Shaping a minibinder against ribonuclease VapC

The binder covers a mostly helical surface of ribonuclease VapC from Actinomycetes, where leucines and phenylalanines lie among acidic side chains and a pair of arginines. All structures and outcomes here are model predictions, and experiments might show something different.

Target sequence: MIIADTNVVSELFKPTPDPRVIAWLENASDVTITAVTVGEIWAGIENLPDGRRKTGLRELAEDLFSEFGAEIQDYDFAAAHIYGQIVSARRRLGRPIGYADAQIASICAANGWPVATRNVKDFTDIGIEVINPWDG

Starting binder, 71 residues: MSEEFKEFEKFLKKNDPRGYKLFMKWKNFIKKELEEDEDEDDDEDDEEYAEFMMSALQRIIMFLHARRQRQ

The binder meets the target through helices 2 and 3 and nearby loops. Each round makes replacements in the parent, the best design so far, and is judged against it. Target residues are always called out as such; all others belong to the binder.

Round 1. What does E7K+L64F do to the starting design?

Result: Predicted affinity falls. In helix 3, F64 keeps the leucine's contacts with target L64 and E67 and adds target F68, but neighbouring F63 loses target L12 and L64, perhaps through crowding. Position 7, in helix 1, has no steady contact either way.

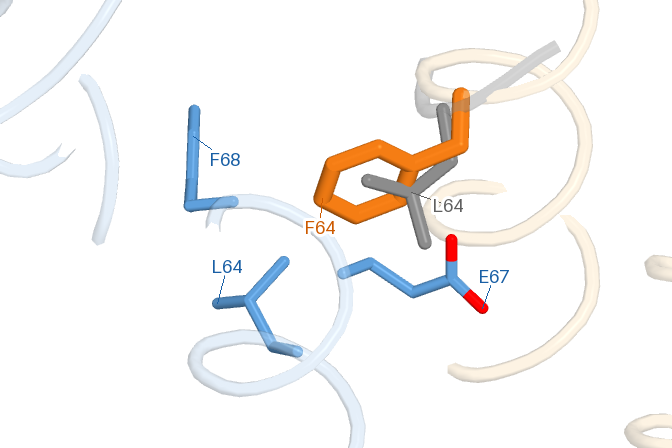
L64F is shown with target L64, E67 and F68, with the old side chain gray, the new one orange and the target's residues blue. In every panel, a dashed line is a polar contact in that particular model; some don't hold up in repeat predictions, and the text doesn't count them.

Round 2. How does D45H+L57Y fare?

Result: It is predicted to impair binding. Loop residue 45 keeps its backbone hydrogen bond to target R52. In helix 3, Y57 still rests on target L60 and gains a hydrogen bond to target D63, while W26 loses its own, suggesting competition for that carboxylate.

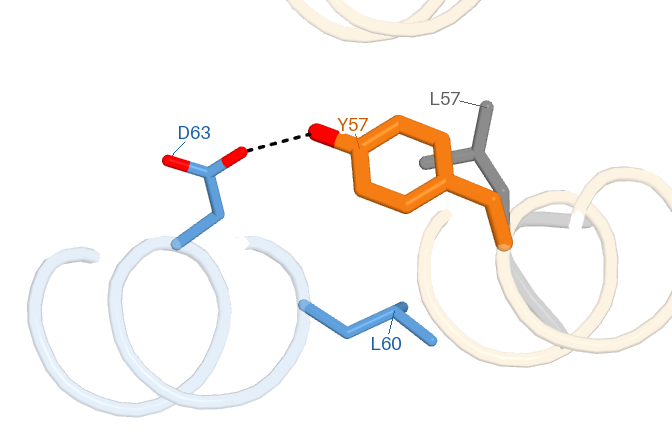
L57Y is shown with target L60 and D63.

Round 3. What follows from R59V+R70I?

Result: Predicted affinity falls sharply. R59, in helix 3, hydrogen-bonds to the backbone of target L12 and K14 and lies against target P17 and I22. Valine's side chain cannot make such bonds and meets only target F13. Loop residue 70 moves from target S29 to D30, and the binder shifts.

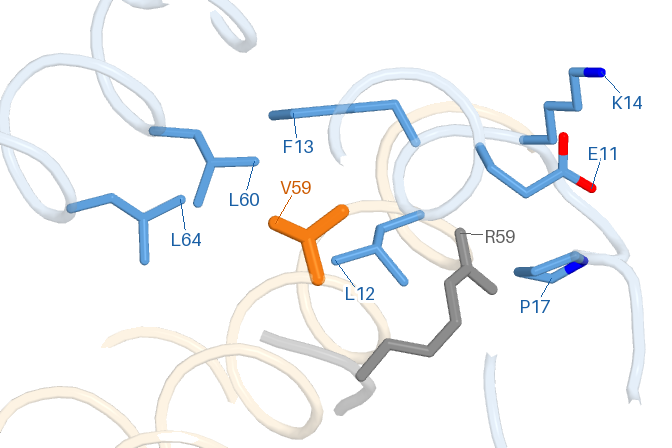
R59V appears with target L12, F13, K14 and P17.

Round 4. What about D45E+F63T?

Result: The pair is predicted to be deleterious. F63, in helix 3, nestles among target L12, L25, V31, L64 and F68, whereas the small, polar threonine only grazes this hydrophobic patch. E45 preserves the backbone hydrogen bond to target R52.

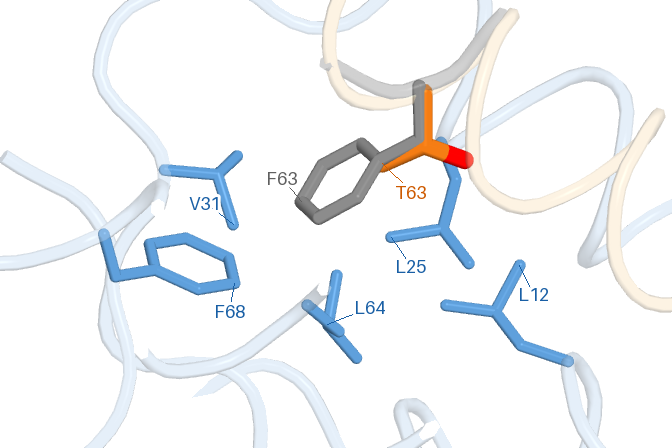
F63T is drawn among target L12, L25, V31, L64 and F68.

Round 5. How does D46Y+F52P compare with the parent?

Result: It is predicted to diminish binding greatly. Position 46 loses its salt bridge to target R52, and position 52 its packing against target P15, R53 and L57. Proline may also distort helix 3, which holds both positions.

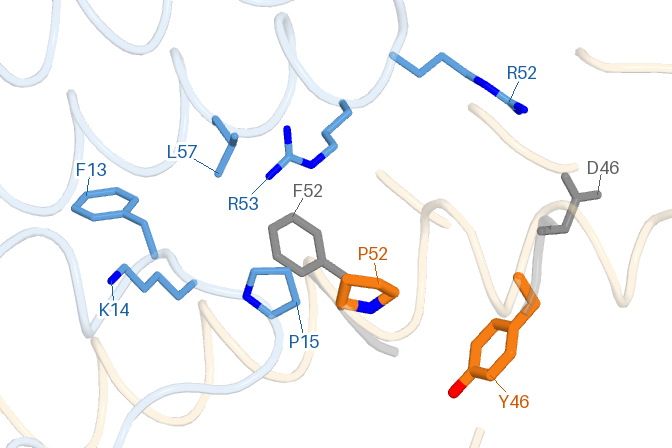
F52P and D46Y appear with target P15, R52, R53 and L57.

Round 6. What happens with W26F+R59V?

Result: This is predicted to be highly deleterious. In the parent, W26 in helix 2 covers target G56, E59 and L60 and hydrogen-bonds to target D63, while R59 grips the target backbone. Neither new side chain can donate a hydrogen bond, but the variant cannot be placed reliably, so its contacts are unknown.

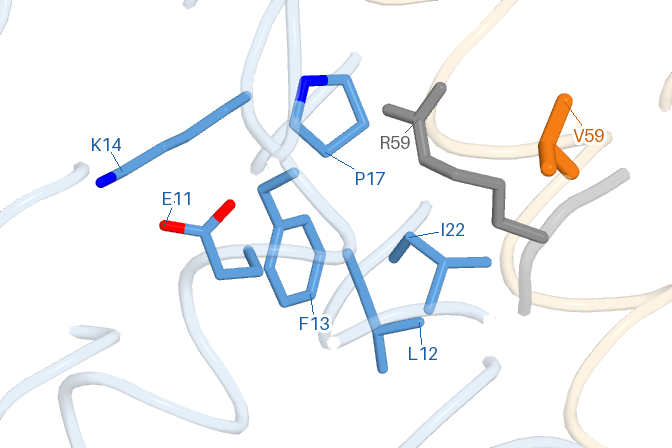
R59V is laid onto the parent's pose near target L12, K14, P17 and I22.

Round 7. Where does R18K+F52I lead?

Result: Predicted affinity falls steeply. In helix 2, R18 forms a salt bridge with target E67 that the shorter lysine does not hold here. I52 retains target P15 but misses target R53 and L57, which the ring reaches.

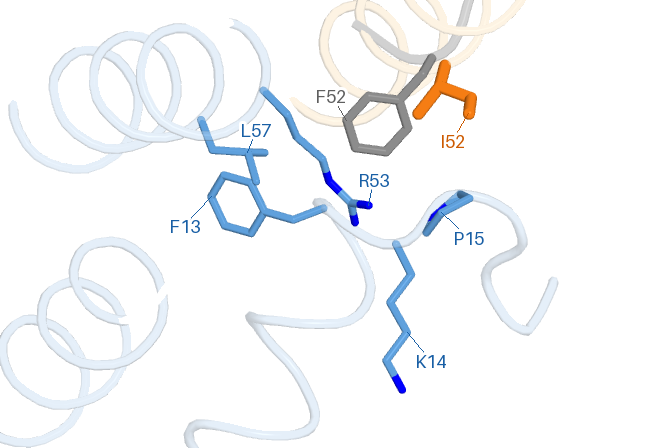
F52I is shown with target P15, R53 and L57.

Round 8. What is the effect of F52V+R59I?

Result: It is predicted to diminish binding. V52 touches target F13 and P15, giving up target R53 and L57. I59 exchanges the arginine's hydrogen bonds for hydrophobic contact with target L12, F13 and L64, and the binder settles in a different position.

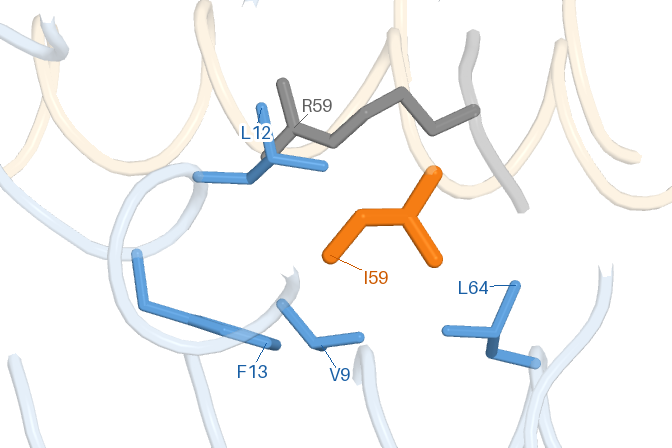
R59I appears with target V9, L12, F13 and L64, with the parent laid onto the new pose.

Round 9. How does R59M+R67E turn out?

Result: It is predicted to impair binding severely. Besides R59, it removes R67 of helix 3, which bonds to the backbone of target V31, leans on target F68 and pairs with target E71. A glutamate could repel that acidic partner, though the modelled complex is too uncertain to tell.

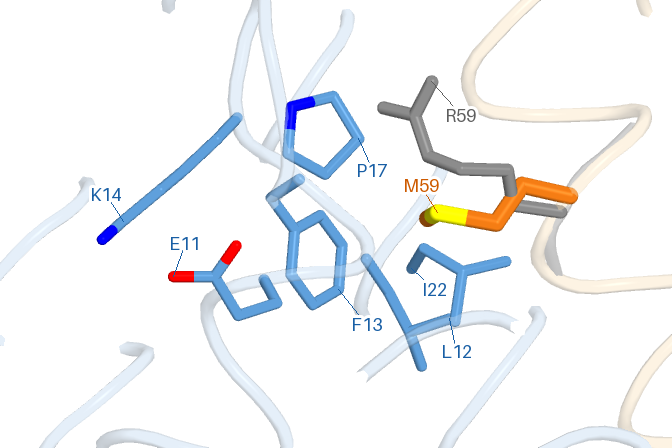
R59M is laid onto the parent's pose beside target L12, K14, P17 and I22.

Round 10. What comes of W26H+E33L?

Result: Predicted affinity rises, and this becomes the parent. The smaller H26 gives up target G56 but keeps target E59 and L60 and the hydrogen bond to target D63. Further along helix 2, L33 packs against target R52, which the glutamate only brushes. Either replacement could be responsible.

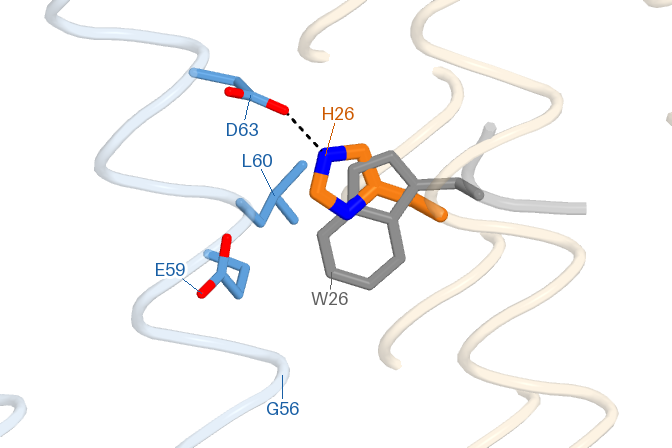
W26H is drawn with target G56, E59, L60 and D63.

Round 11. What does D37S+L57A do?

Result: It is predicted to boost binding, and both replacements carry forward. In helix 2, S37 hydrogen-bonds to target R52, where the parent's aspartate simply packs. A57 keeps little of the leucine's contact with target L60, so bulk there seems dispensable.

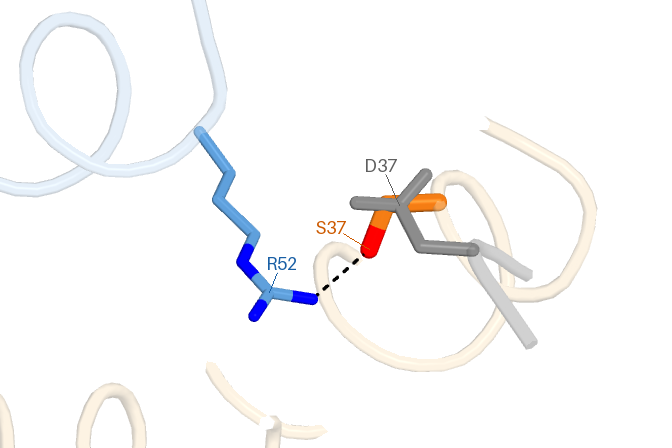
D37S is shown beside target R52.

Round 12. How does F52Y+M62Q fare?

Result: It is predicted to be neutral, so the parent stays. Y52 keeps target K14, P15 and R53 and hydrogen-bonds to the backbone of target F13, but loses target L57. Position 62, in helix 3, touches target E26 either way.

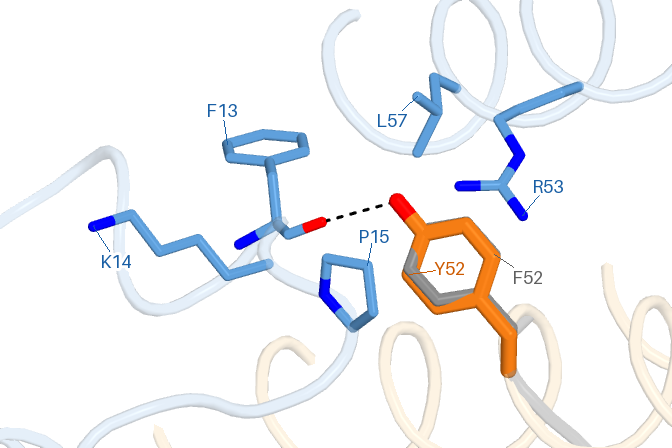
F52Y appears with target F13, K14, P15, R53 and L57.

Round 13. What about E44M+Q58M?

Result: Predicted affinity is about unchanged, and neither is kept. Loop residue 44 loses salt bridges to target R52 and R53 but retains its backbone hydrogen bond to the former; nearby acidic residues may compensate. Position 58, in helix 3, makes no lasting contact before or after.

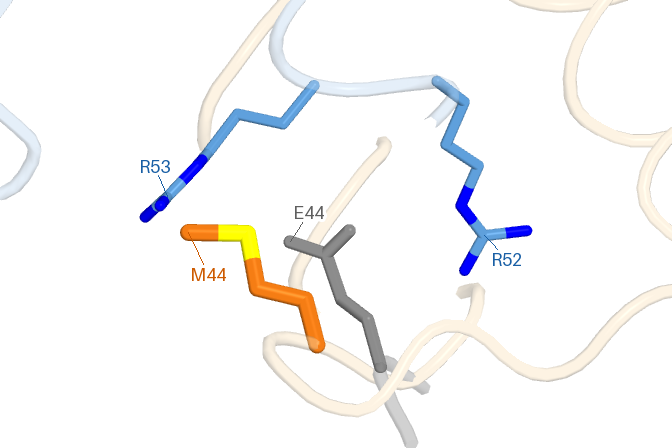
E44M is drawn with target R52 and R53.

Round 14. What follows from R18K+Y49H?

Result: The pair is predicted to be strongly deleterious. In helix 3, H49 still lies on target R52 and R53 but lacks the tyrosine's hydrogen bond to the backbone of target R52. D45 also loses its bond to that arginine. K18 keeps the salt bridge to target E67, so the contacts only partly explain so large a drop.

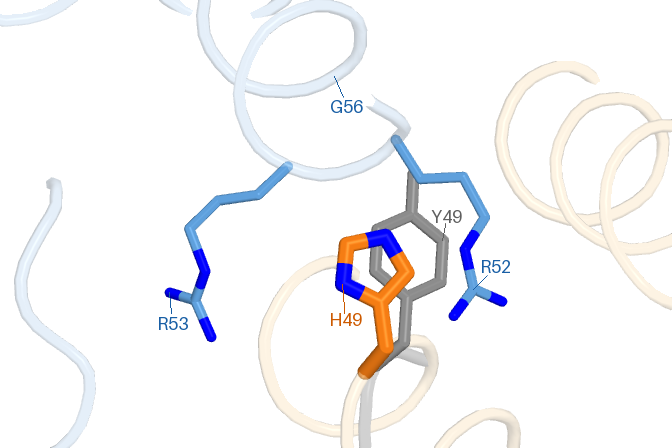
Y49H is shown with target R52, R53 and G56.

Round 15. How does M53Y+F63V compare with the parent?

Result: It is predicted to be neutral and is not adopted. In helix 3, Y53 keeps target G56 and L60 but loses target L57. Of the ring's partners, V63 retains only target L25. The contacts do not explain why these losses are tolerated.

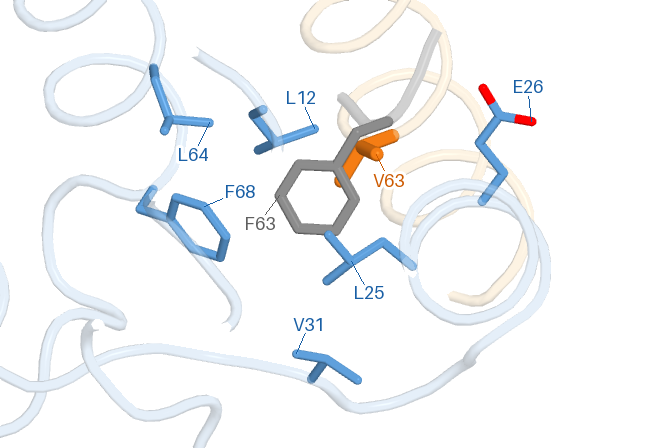
F63V appears among target L12, L25, V31, L64 and F68.

Round 16. What happens with D46I+I60L?

Result: Predicted affinity falls a long way. I46 cannot form the aspartate's salt bridge to target R52. In helix 3, leucine at 60 keeps target L60 and L64 but misses target L12 and F13, suggesting that side-chain branching matters here.

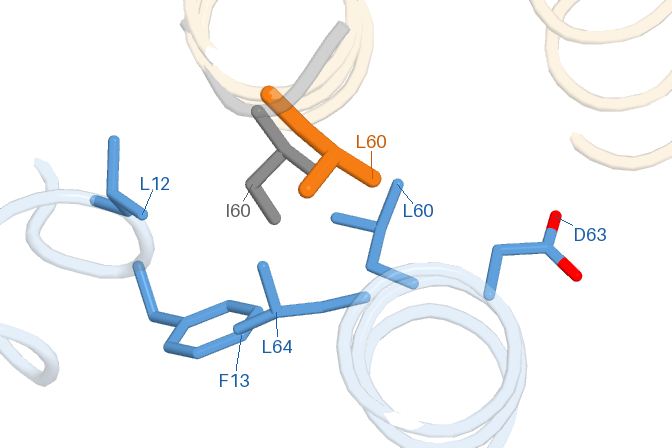
I60L is drawn with target L12, F13, L60 and L64.

Round 17. Where does R18N+L33W lead?

Result: It is predicted to impair binding greatly. The uncharged N18 loses the salt bridge to target E67. W33 stays against target R52 and adds a backbone hydrogen bond to it, but leaves target T55, while D45 and Y49 shift their hydrogen bonds from target R52 to R53.

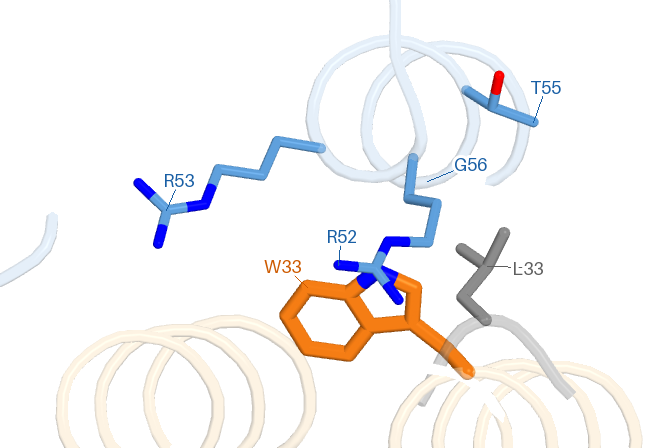
L33W is shown with target R52, R53, T55 and G56.

Round 18. What is the effect of F29L+A56V?

Result: It is predicted to be beneficial and becomes the parent. In helix 2, L29 keeps target E59 and releases target T55. In helix 3, A56 only skims target L12 and L60, whereas V56 packs against target F13 and L60. Valine may fill a hydrophobic gap, although its effect is not isolated.

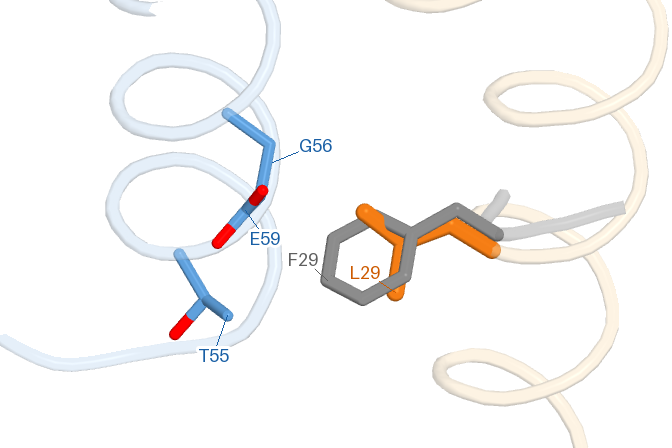
F29L appears with target T55, G56 and E59.

Round 19. How does L22H+A57F turn out?

Result: Predicted affinity falls sharply. In helix 2, L22 rests on target D63 and E67, and histidine hydrogen-bonds to both. F57 touches target L60 as alanine does, but M53 loses target R53 and I60 loses target L12. As in round 2, a ring at 57 may disturb its neighbours.

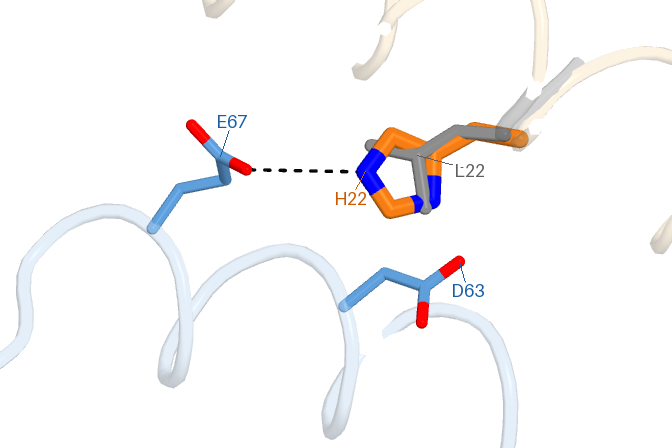
L22H is drawn with target D63 and E67.

The best design comes from round 18 and carries W26H+F29L+E33L+D37S+A56V+L57A. Its interface is modelled with confidence, and it is predicted to bind far better than the start.

Final sequence: MSEEFKEFEKFLKKNDPRGYKLFMKHKNLIKKLLEESEDEDDDEDDEEYAEFMMSVAQRIIMFLHARRQRQ

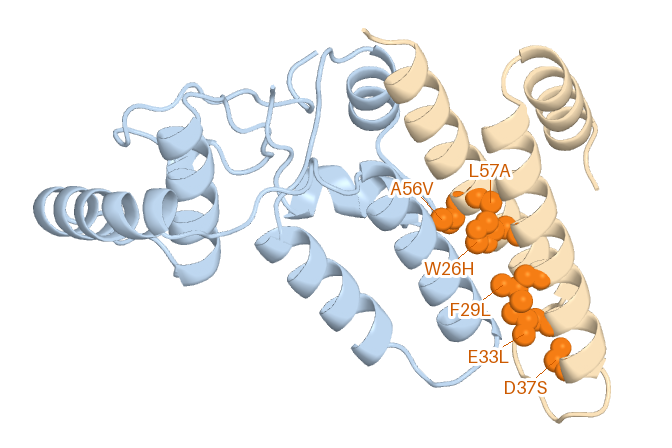
The final complex shows the target in pale blue and the binder in pale orange, with side chains that differ from the start as orange spheres.

Because replacements come in pairs, preferences at single positions are inferences. Along helix 3, the predictions favor arginine at 59 to bond with the backbone of target L12 and K14, an aromatic ring at 52 against target P15 and R53, and valine at 56 and isoleucine at 60 over target F13 and L60. F63 covers the adjoining hydrophobic patch, though valine is tolerated alongside M53Y.

Around this core, they favor complementary charges: R18 with target E67, R67 with target E71, and D46 with target R52. That target arginine also takes packing from Y49 and L33 and a hydrogen bond from S37, while H26 supplies a compact hydrogen-bonding partner for target D63.

The predictions argue against hydrophobic replacements at 46 or 59, nonaromatic residues at 52, threonine at 63, and aromatic rings at 57 or 64. They favor preserving the existing fit, since a variant that adds hydrogen bonds while disturbing neighbouring contacts can still lose predicted affinity.